Fitting a minibinder to dihydrofolate reductase

The chemical problem at this site was a mixed surface. Greasy side chains, which favor burial, lay beside lysines and arginines, which need water or polar partners. The target was dihydrofolate reductase from an unclassified Paenibacillus, and the binder had 91 residues. Every structure and binding outcome here came from computation, and none was measured.

The target sequence: MITMIACMDRDRLIGRGNDLPWKLPEDMSYFKERTMGKTVLMGRKTFESFGSRPLKNRRNVILTRDAGFTPEGAETVHSLDEALQLEPAGEELMVIGGEQIYELLLPHADCLLLTEIDASFGGGDAFFPSFREEEWRLADSYPGKGDEKLGVAYRFNRYERVKD

The starting binder: SEIEEKAFLELAEAVAKDPDDEDKVDELIQYFADKYGLDREKLKNFIENALYMAEFLDMSLEEYVKFAIEQQRRKKDDKDDKDDKDDKDDQ

Computed backbone of the complex, before any changes:
Amino acid sequence: MITMIACMDRDRLIGRGNDLPWKLPEDMSYFKERTMGKTVLMGRKTFESFGSRPLKNRRNVILTRDAGFTPEGAETVHSLDEALQLEPAGEELMVIGGEQIYELLLPHADCLLLTEIDASFGGGDAFFPSFREEEWRLADSYPGKGDEKLGVAYRFNRYERVKD
Amino acid sequence: SEIEEKAFLELAEAVAKDPDDEDKVDELIQYFADKYGLDREKLKNFIENALYMAEFLDMSLEEYVKFAIEQQRRKKDDKDDKDDKDDKDDQ
């Protein structure tokens, strides 16, 4: 089972250079809860945004074309086919970004876990791919508890791929 | 710069003693901005990002800041060699 997890604004913004446009502790907790103990797949830019430090208690795998990239504490794969072979039997492969990795894996994803912030921050250079509503069912949705520094509403949405 | 790096480390060491006291953190930001002649907003953005990322990565604030400074030094070395190695959407 392949699950994509992201936090995005109204325009699907997920990144602005090497900075996060927001700091959202409830989303951090949600992300940790949903990824803990699982295999996480990311691009090199996302790994570098973590300070090139693997996420603890998760199997960290980086999809990159750079065969010379040898990250400490993480594995590398070099193609979509290699990444798809990571899917553990009866478990989730968690796709955690960035934009190119989401775009590559979206056709193979079964589930989208999207924290959707009800604002447009602007100035972004990385976006979650658009996806067709006829291909995805909103299976669960609940509001975040709120955040004083953020000052806007956000929701935790779970989309499941529509099966024939 | 070496001055900014020193300010970042000293600020992180001081904030780590009571990271949840927002008033104290704000006082420390101003203190080190004045001490080193640095932009208050730059120090604020640095320490707020560091606190968030340290919690996200399950690291101490001091460990994260030392690691982040090392990464910036490596990126400067790589940038001198590597401006044309970025992955772009042209694949």
């Amino acid at each position: 089972m392949i699950t994509m997890i992201a936090c995005m604004d109204r325009d699907r913004l997920i990144g602005r250079g090497n900075d996060l446009p927001w700091k959202l502790p409830e989303d951090m907790s949600y992300f940790k809860e949903r990824t803990m103990g699982k295999t996480v797949l990311m691009g090199r830019k996302t790994f570098e945004s973590f300070g090139s430090r693997p996420l603890k208690n998760r199997r960290n795998v980086i999809l990159t074309r750079d065969a010379g990239f040898t990250p400490e504490g993480a594995e590398t794969v070099h193609s979509l086919d290699e990444a798809l072979q990571l899917e553990p039997a009866g478990e989730e492969l968690m796709v955690i970004g960035g934009e190119q990795i989401y775009e590559l894996l979206l056709p193979h994803a079964d589930c989208l876990l999207l924290t959707e912030i009800d604002a447009s921050f602007g100035g972004g250079d990385a976006f979650f791919p658009s996806f067709r509503e006829e291909e995805w069912r909103l299976a669960d949705s609940y509001p975040g508890k709120g955040d004083e520094k953020l000052g806007v509403a956000y929701r935790f949405n779970r989309y499941e791929r529509v099966k024939d | 710069s070496e001055i900014e790096e020193k300010a970042f480390l000293e600020l992180a060491e001081a904030v780590a003693k009571d990271p949840d006291d927002e008033d104290k953190v704000d006082e420390l930001i101003q203190y080190f901005a004045d001490k080193y002649g640095l932009d208050r907003e730059k120090l604020k953005n640095f320490i707020e990002n560091a606190l968030y990322m340290a919690e996200f990565l399950d690291m101490s604030l001091e460990e994260y800041v030392k690691f982040a400074i090392e990464q910036q030094r490596r990126k400067k070395d790589d940038k001198d060699d590597k401006d044309d190695k970025d992955d772009k959407d042209d694949q």

The binder met the target mainly through helices 3 and 4 and the loop between them. Each mutant was made from, and compared with, the best design so far, which we will call the working design.

We began with p.Phe56Met, whose predicted effect on binding was a reduction. The binder's phenylalanine had nestled among target Met28, Phe31, Phe50 and Leu55, whereas the mutant could not be placed reliably. A flexible chain probably replaced that broad ring poorly.

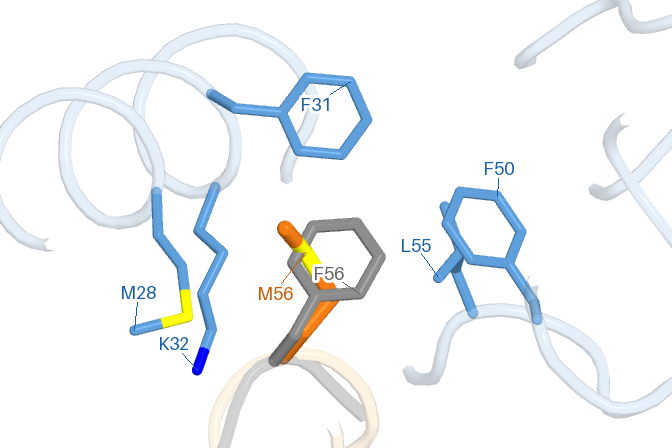
The p.Phe56Met site with target Met28, Phe31, Phe50 and Leu55, showing the old side chain in gray, the new in orange and target residues in blue. Here and below, any dashes link polar atoms that lie close in one sampled model; the text follows the consensus of the predictions, so the two can differ.

Next came p.Glu55Leu/p.Asp58Tyr/p.Gln91Tyr, and predicted affinity fell sharply. In the binder, Glu55 had rested against target Met28, Asp58 had paired with target Lys32, and Gln91 had only grazed the surface. No dependable arrangement emerged, and the mutations' effects could not be separated.

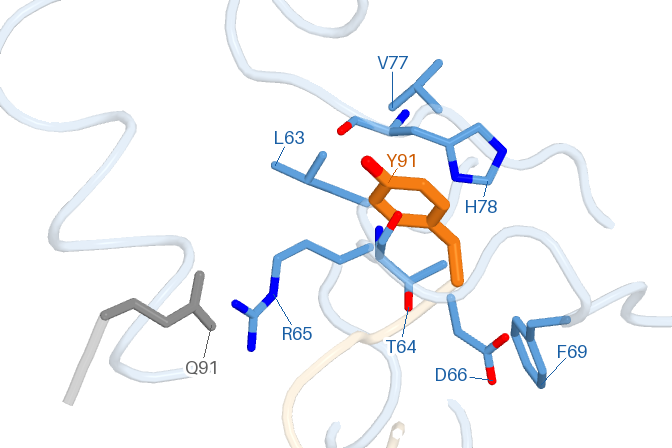
The p.Gln91Tyr mutation, laid onto the earlier pose, near target Arg65, Asp66 and His78.

The helix 4 mutation p.Phe67Leu was expected to strengthen the complex. Leucine kept the ring's contacts with target Gly51 and Arg53 but left Ser52. The binder shifted, and its Gln71 and Gln91 gained hydrogen bonds to the target backbone. Perhaps the smaller side chain allowed better seating. This became the working design.

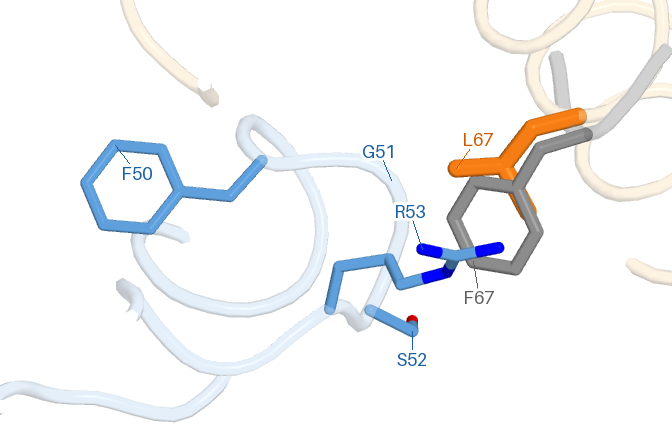
The p.Phe67Leu site beside target Gly51, Ser52 and Arg53.

There was reason to expect that p.Asp58Glu made binding neither stronger nor weaker. The longer loop residue kept the salt bridge to target Lys32 and also reached target Arg58. Either acid apparently suited this positive patch, and aspartate stayed.

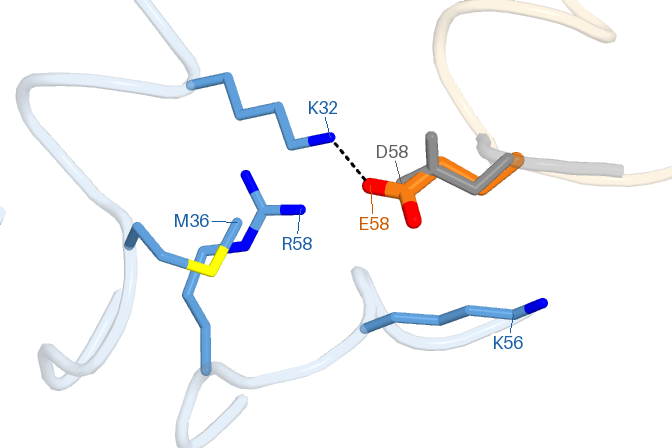
The p.Asp58Glu site with target Lys32, Lys56 and Arg58.

The modelled effect of p.Glu55Tyr was a large reduction in binding. Tyrosine preserved the contact with target Met28 and the backbone hydrogen bond to target Lys32, and added a bond to target Ser29. Those contacts did not explain the loss.

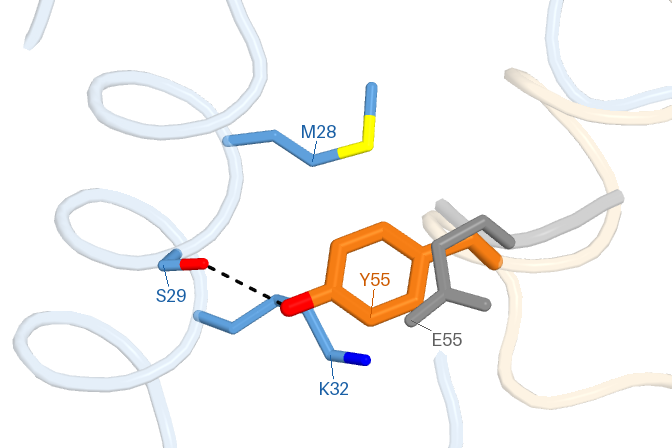
The p.Glu55Tyr site with target Met28, Ser29 and Lys32.

With p.Phe56Leu, computed affinity worsened. Leucine still touched target Met28, Phe31 and Phe50 but missed Leu55, and binder Tyr52 lost its hydrogen bond to the backbone of target Leu24. As with methionine, greasiness without the ring's size and shape seemed insufficient.

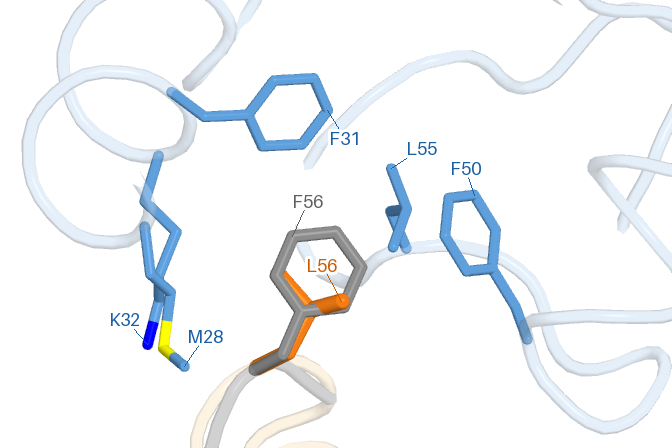
The p.Phe56Leu site among target Met28, Phe31, Phe50 and Leu55.

The charge reversal p.Glu55Lys was expected to leave the complex about as stable. Lysine lay against target Met28 and kept the backbone bond to target Lys32. Neither interaction needs an acid, which may explain the tolerance. Glutamate was retained.

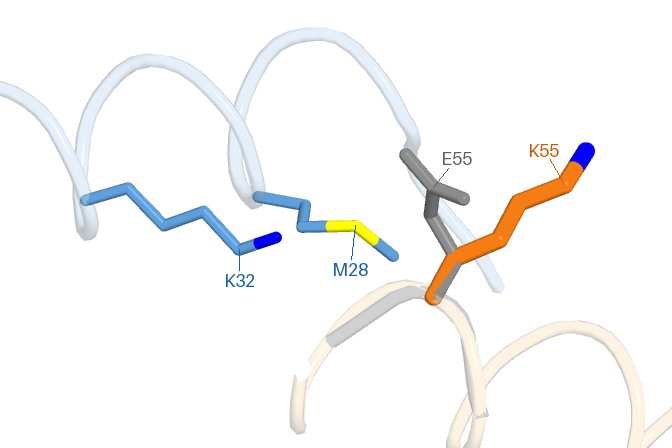
The p.Glu55Lys site beside target Met28 and Lys32.

For p.Glu55Met/p.Phe56Tyr/p.Asp87Glu, the prediction was much weaker binding, with no trustworthy pose. Two mutations altered the helix facing target Met28, and the third lengthened a tail acid that had paired with target Lys45. A hydroxyl in the greasy pocket could have been costly, but it was not tested alone.

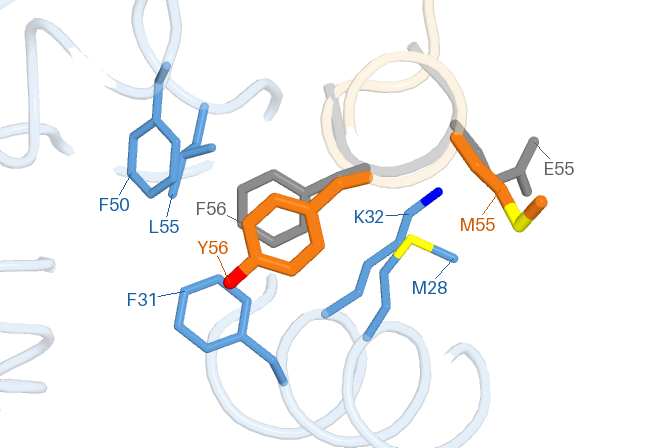
The p.Glu55Met/p.Phe56Tyr sites with target Met28, Phe31, Phe50 and Leu55.

The predicted effect of p.Gln71Met, on helix 4, was an improvement. Glutamine had hydrogen-bonded to target Ser52 and the backbone of Glu48, while methionine kept only the contact with Gly51. Exposed hydrogen bonds compete with water, so a nonpolar cover may have been worth more. Methionine joined Leu67 in the working design.

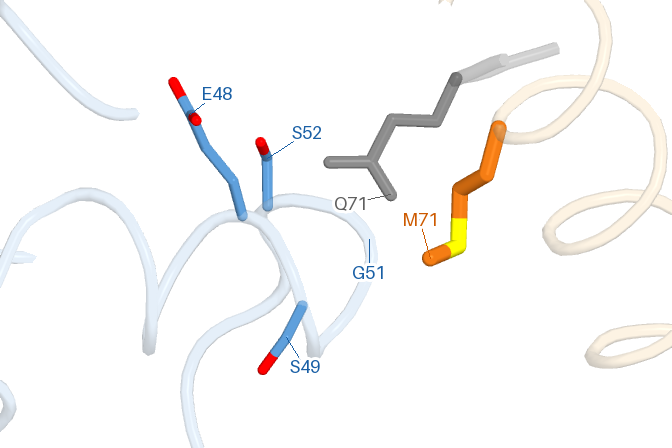
The p.Gln71Met site with target Glu48, Ser49, Gly51 and Ser52.

Then came p.Leu67Phe/p.Asp84Val/p.Asp89Leu, and modelled affinity dropped steeply. The binder shifted, its restored ring missed target Arg53, and its Met71 left target Gly51. In the tail, Val84 found target Arg65 while Leu89 lost touch with target Lys45. The result fitted the earlier preference for leucine at 67, although the tail mutations could have contributed.

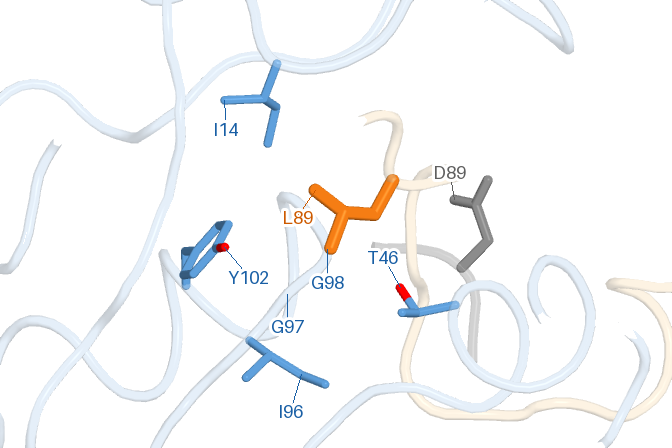
The p.Asp89Leu site near target Thr46, Gly97 and Gly98, with the old binder laid onto the new pose.

The mutation p.Asp58Tyr was expected to weaken the complex greatly. By now the aspartate formed salt bridges with both target Lys32 and Arg58. Tyrosine leaned against target Lys32 and Lys56 but offered no countercharge, which was the likely cost.

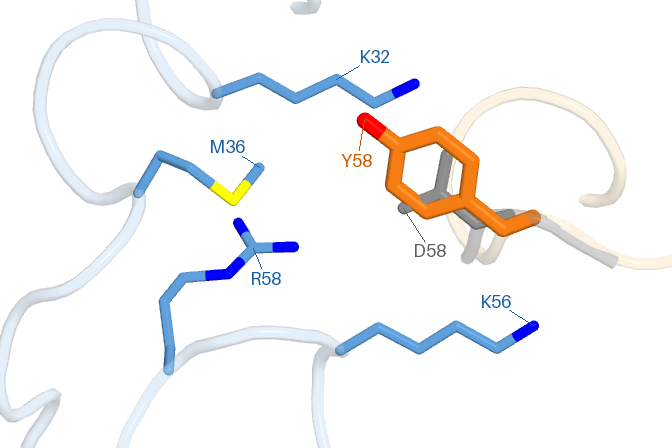
The p.Asp58Tyr site with target Lys32, Lys56 and Arg58.

There was reason to expect that p.Met71Thr made binding weaker. Methionine had covered target Gly51, which threonine only brushed as the binder shifted. The short, branched side chain probably lacked the reach.

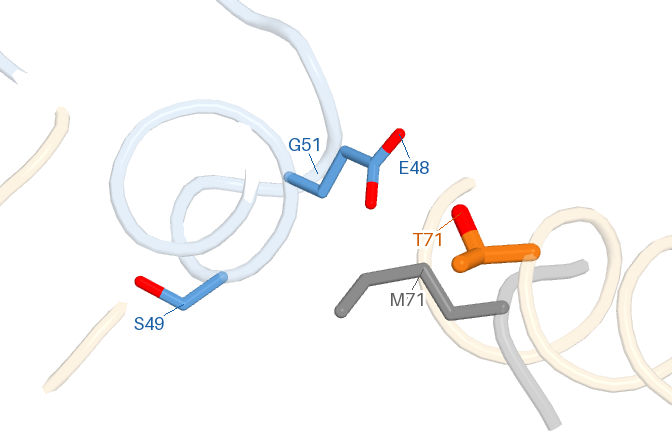
The p.Met71Thr site near target Glu48, Ser49 and Gly51.

The computed effect of p.Asn45Lys, on helix 3, was neutral. Asparagine had no lasting partner, and lysine approached target Asp19 without forming a salt bridge. Asparagine stayed for now.

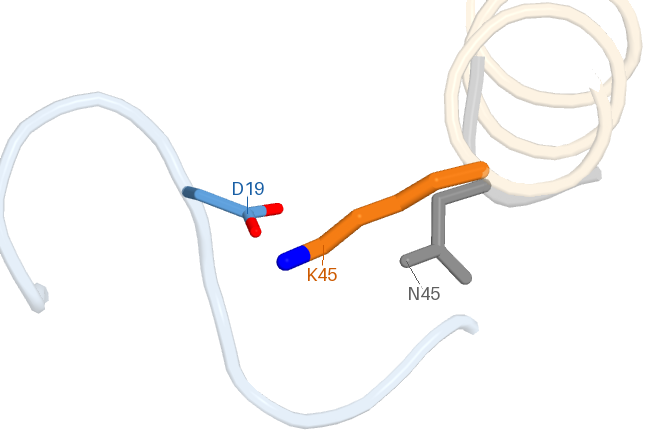
The p.Asn45Lys site near target Asp19.

With p.Tyr52His/p.Lys82Tyr/p.Lys88Arg, predicted affinity worsened greatly. Binder Tyr52 had spanned target Lys23, Leu24, Pro25 and Met28, while histidine reached only the latter two and lost the hydrogen bond to Leu24. In the tail, Tyr82 found no partner and Arg88 neared the like charge of target Arg65. Lost coverage and repulsion were both plausible causes.

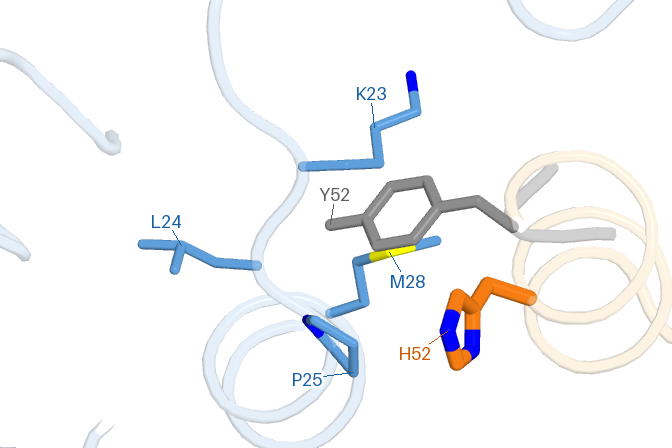
The p.Tyr52His site with target Lys23, Leu24, Pro25 and Met28.

The mutation p.Asp23Lys was expected to leave the complex essentially as strong. This position on binder helix 2 made no sustained target contact with either charge, and the mutation was not kept.

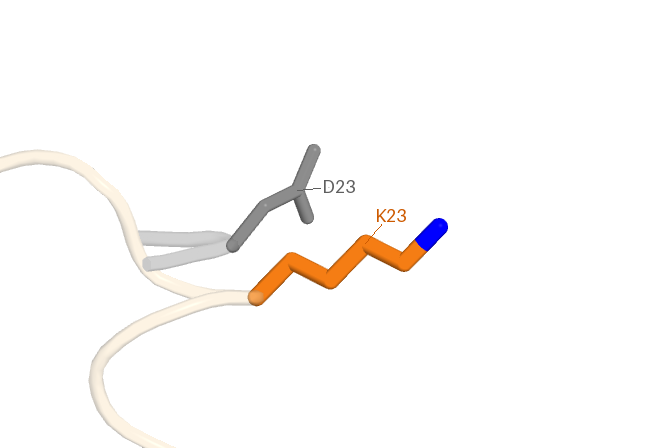
The p.Asp23Lys site, with no target residue close enough to draw.

Likewise, p.Asn49Ser/p.Asp83Glu/p.Asp90Glu gave predicted binding that was neither stronger nor weaker. Binder Ser49 skimmed target Lys23 as asparagine had, Glu83 stayed unengaged, and Glu90 just reached target Thr46. Little changed chemically, and the working design stood.

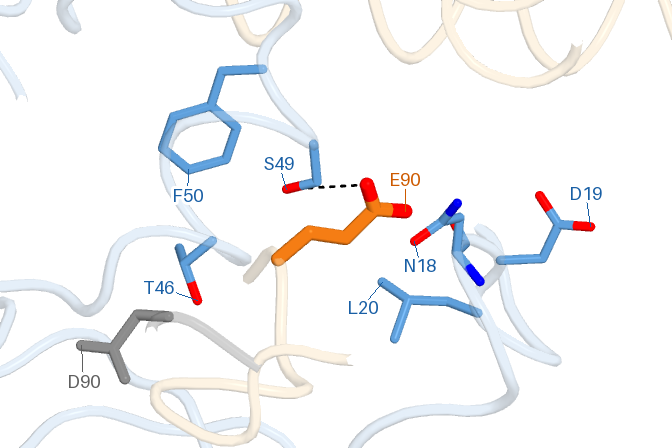
The p.Asp90Glu site near target Asn18, Thr46 and Ser49, with the old binder laid onto the new pose.

The modelled effect of p.Leu57Trp was a large reduction in binding. The binder's leucine had sat against target Phe50, and the mutant yielded no credible pose. The indole was probably too bulky for that space.

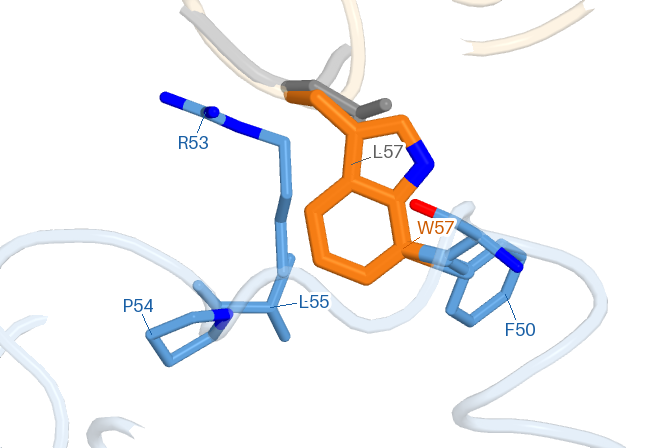
The p.Leu57Trp site with target Phe50, Arg53, Pro54 and Leu55.

With p.Asn45Lys/p.Asn49Asp/p.Asp58Glu, predicted affinity improved. The binder shifted, and its Lys45 now formed a salt bridge with target Asp19. Its Asp49 paired with target Lys23 and touched Leu20, despite lying near the like charge of Asp19, while its Glu58 preserved the existing salt bridges. The mutations at 45 and 58 had each been neutral alone, but Asp49 was never isolated, so the gain belonged to the set. Perhaps Lys45 eased the repulsion between the acids. All three were kept.

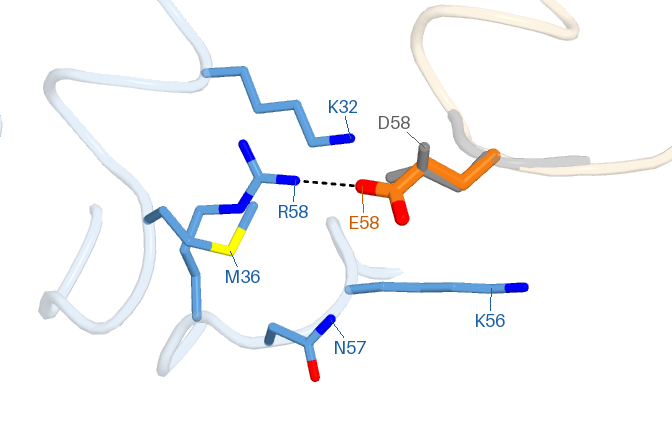
The p.Asp58Glu site with target Lys32, Lys56 and Arg58.

That mutant was the best overall, carrying p.Asn45Lys/p.Asn49Asp/p.Asp58Glu/p.Phe67Leu/p.Gln71Met. It was predicted to bind far better than the start, with a confidently modelled interface.

Its sequence: SEIEEKAFLELAEAVAKDPDDEDKVDELIQYFADKYGLDREKLKKFIEDALYMAEFLEMSLEEYVKLAIEMQRRKKDDKDDKDDKDDKDDQ

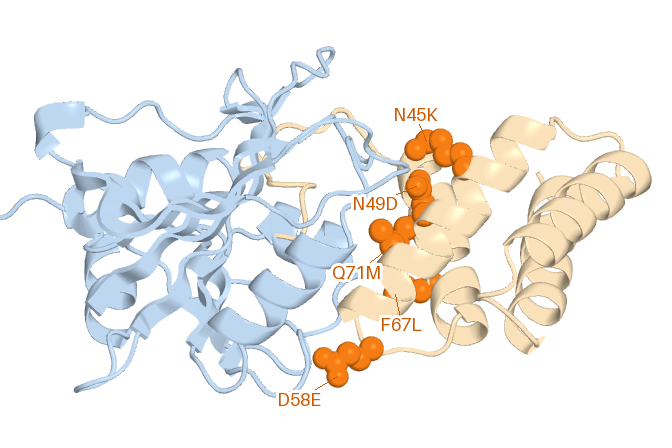
The whole final complex, with the target pale blue, the binder pale orange and side chains that differ from the start as orange spheres.

So what did this target want? The predictions favored a hydrophobic center on binder helix 3, with Phe56 among target Met28, Phe31, Phe50 and Leu55, and a modestly sized Leu57 against target Phe50. Binder Tyr52 covered target Lys23 through Pro25 and Met28, though its importance was never tested alone. On helix 4, they favored leucine at 67 and a long nonpolar methionine at 71 over the target's Gly51 loop.

Around that center, the predictions favored complementary charges: either acid at binder position 58 for target Lys32 and Arg58, and binder Lys45 with Asp49, introduced together with Glu58, facing target Asp19 and Lys23. Binder position 55 accepted glutamate or lysine. The changes to avoid were smaller aliphatic side chains at 56, tryptophan at 57, tyrosine at 55 or 58, and threonine at 71.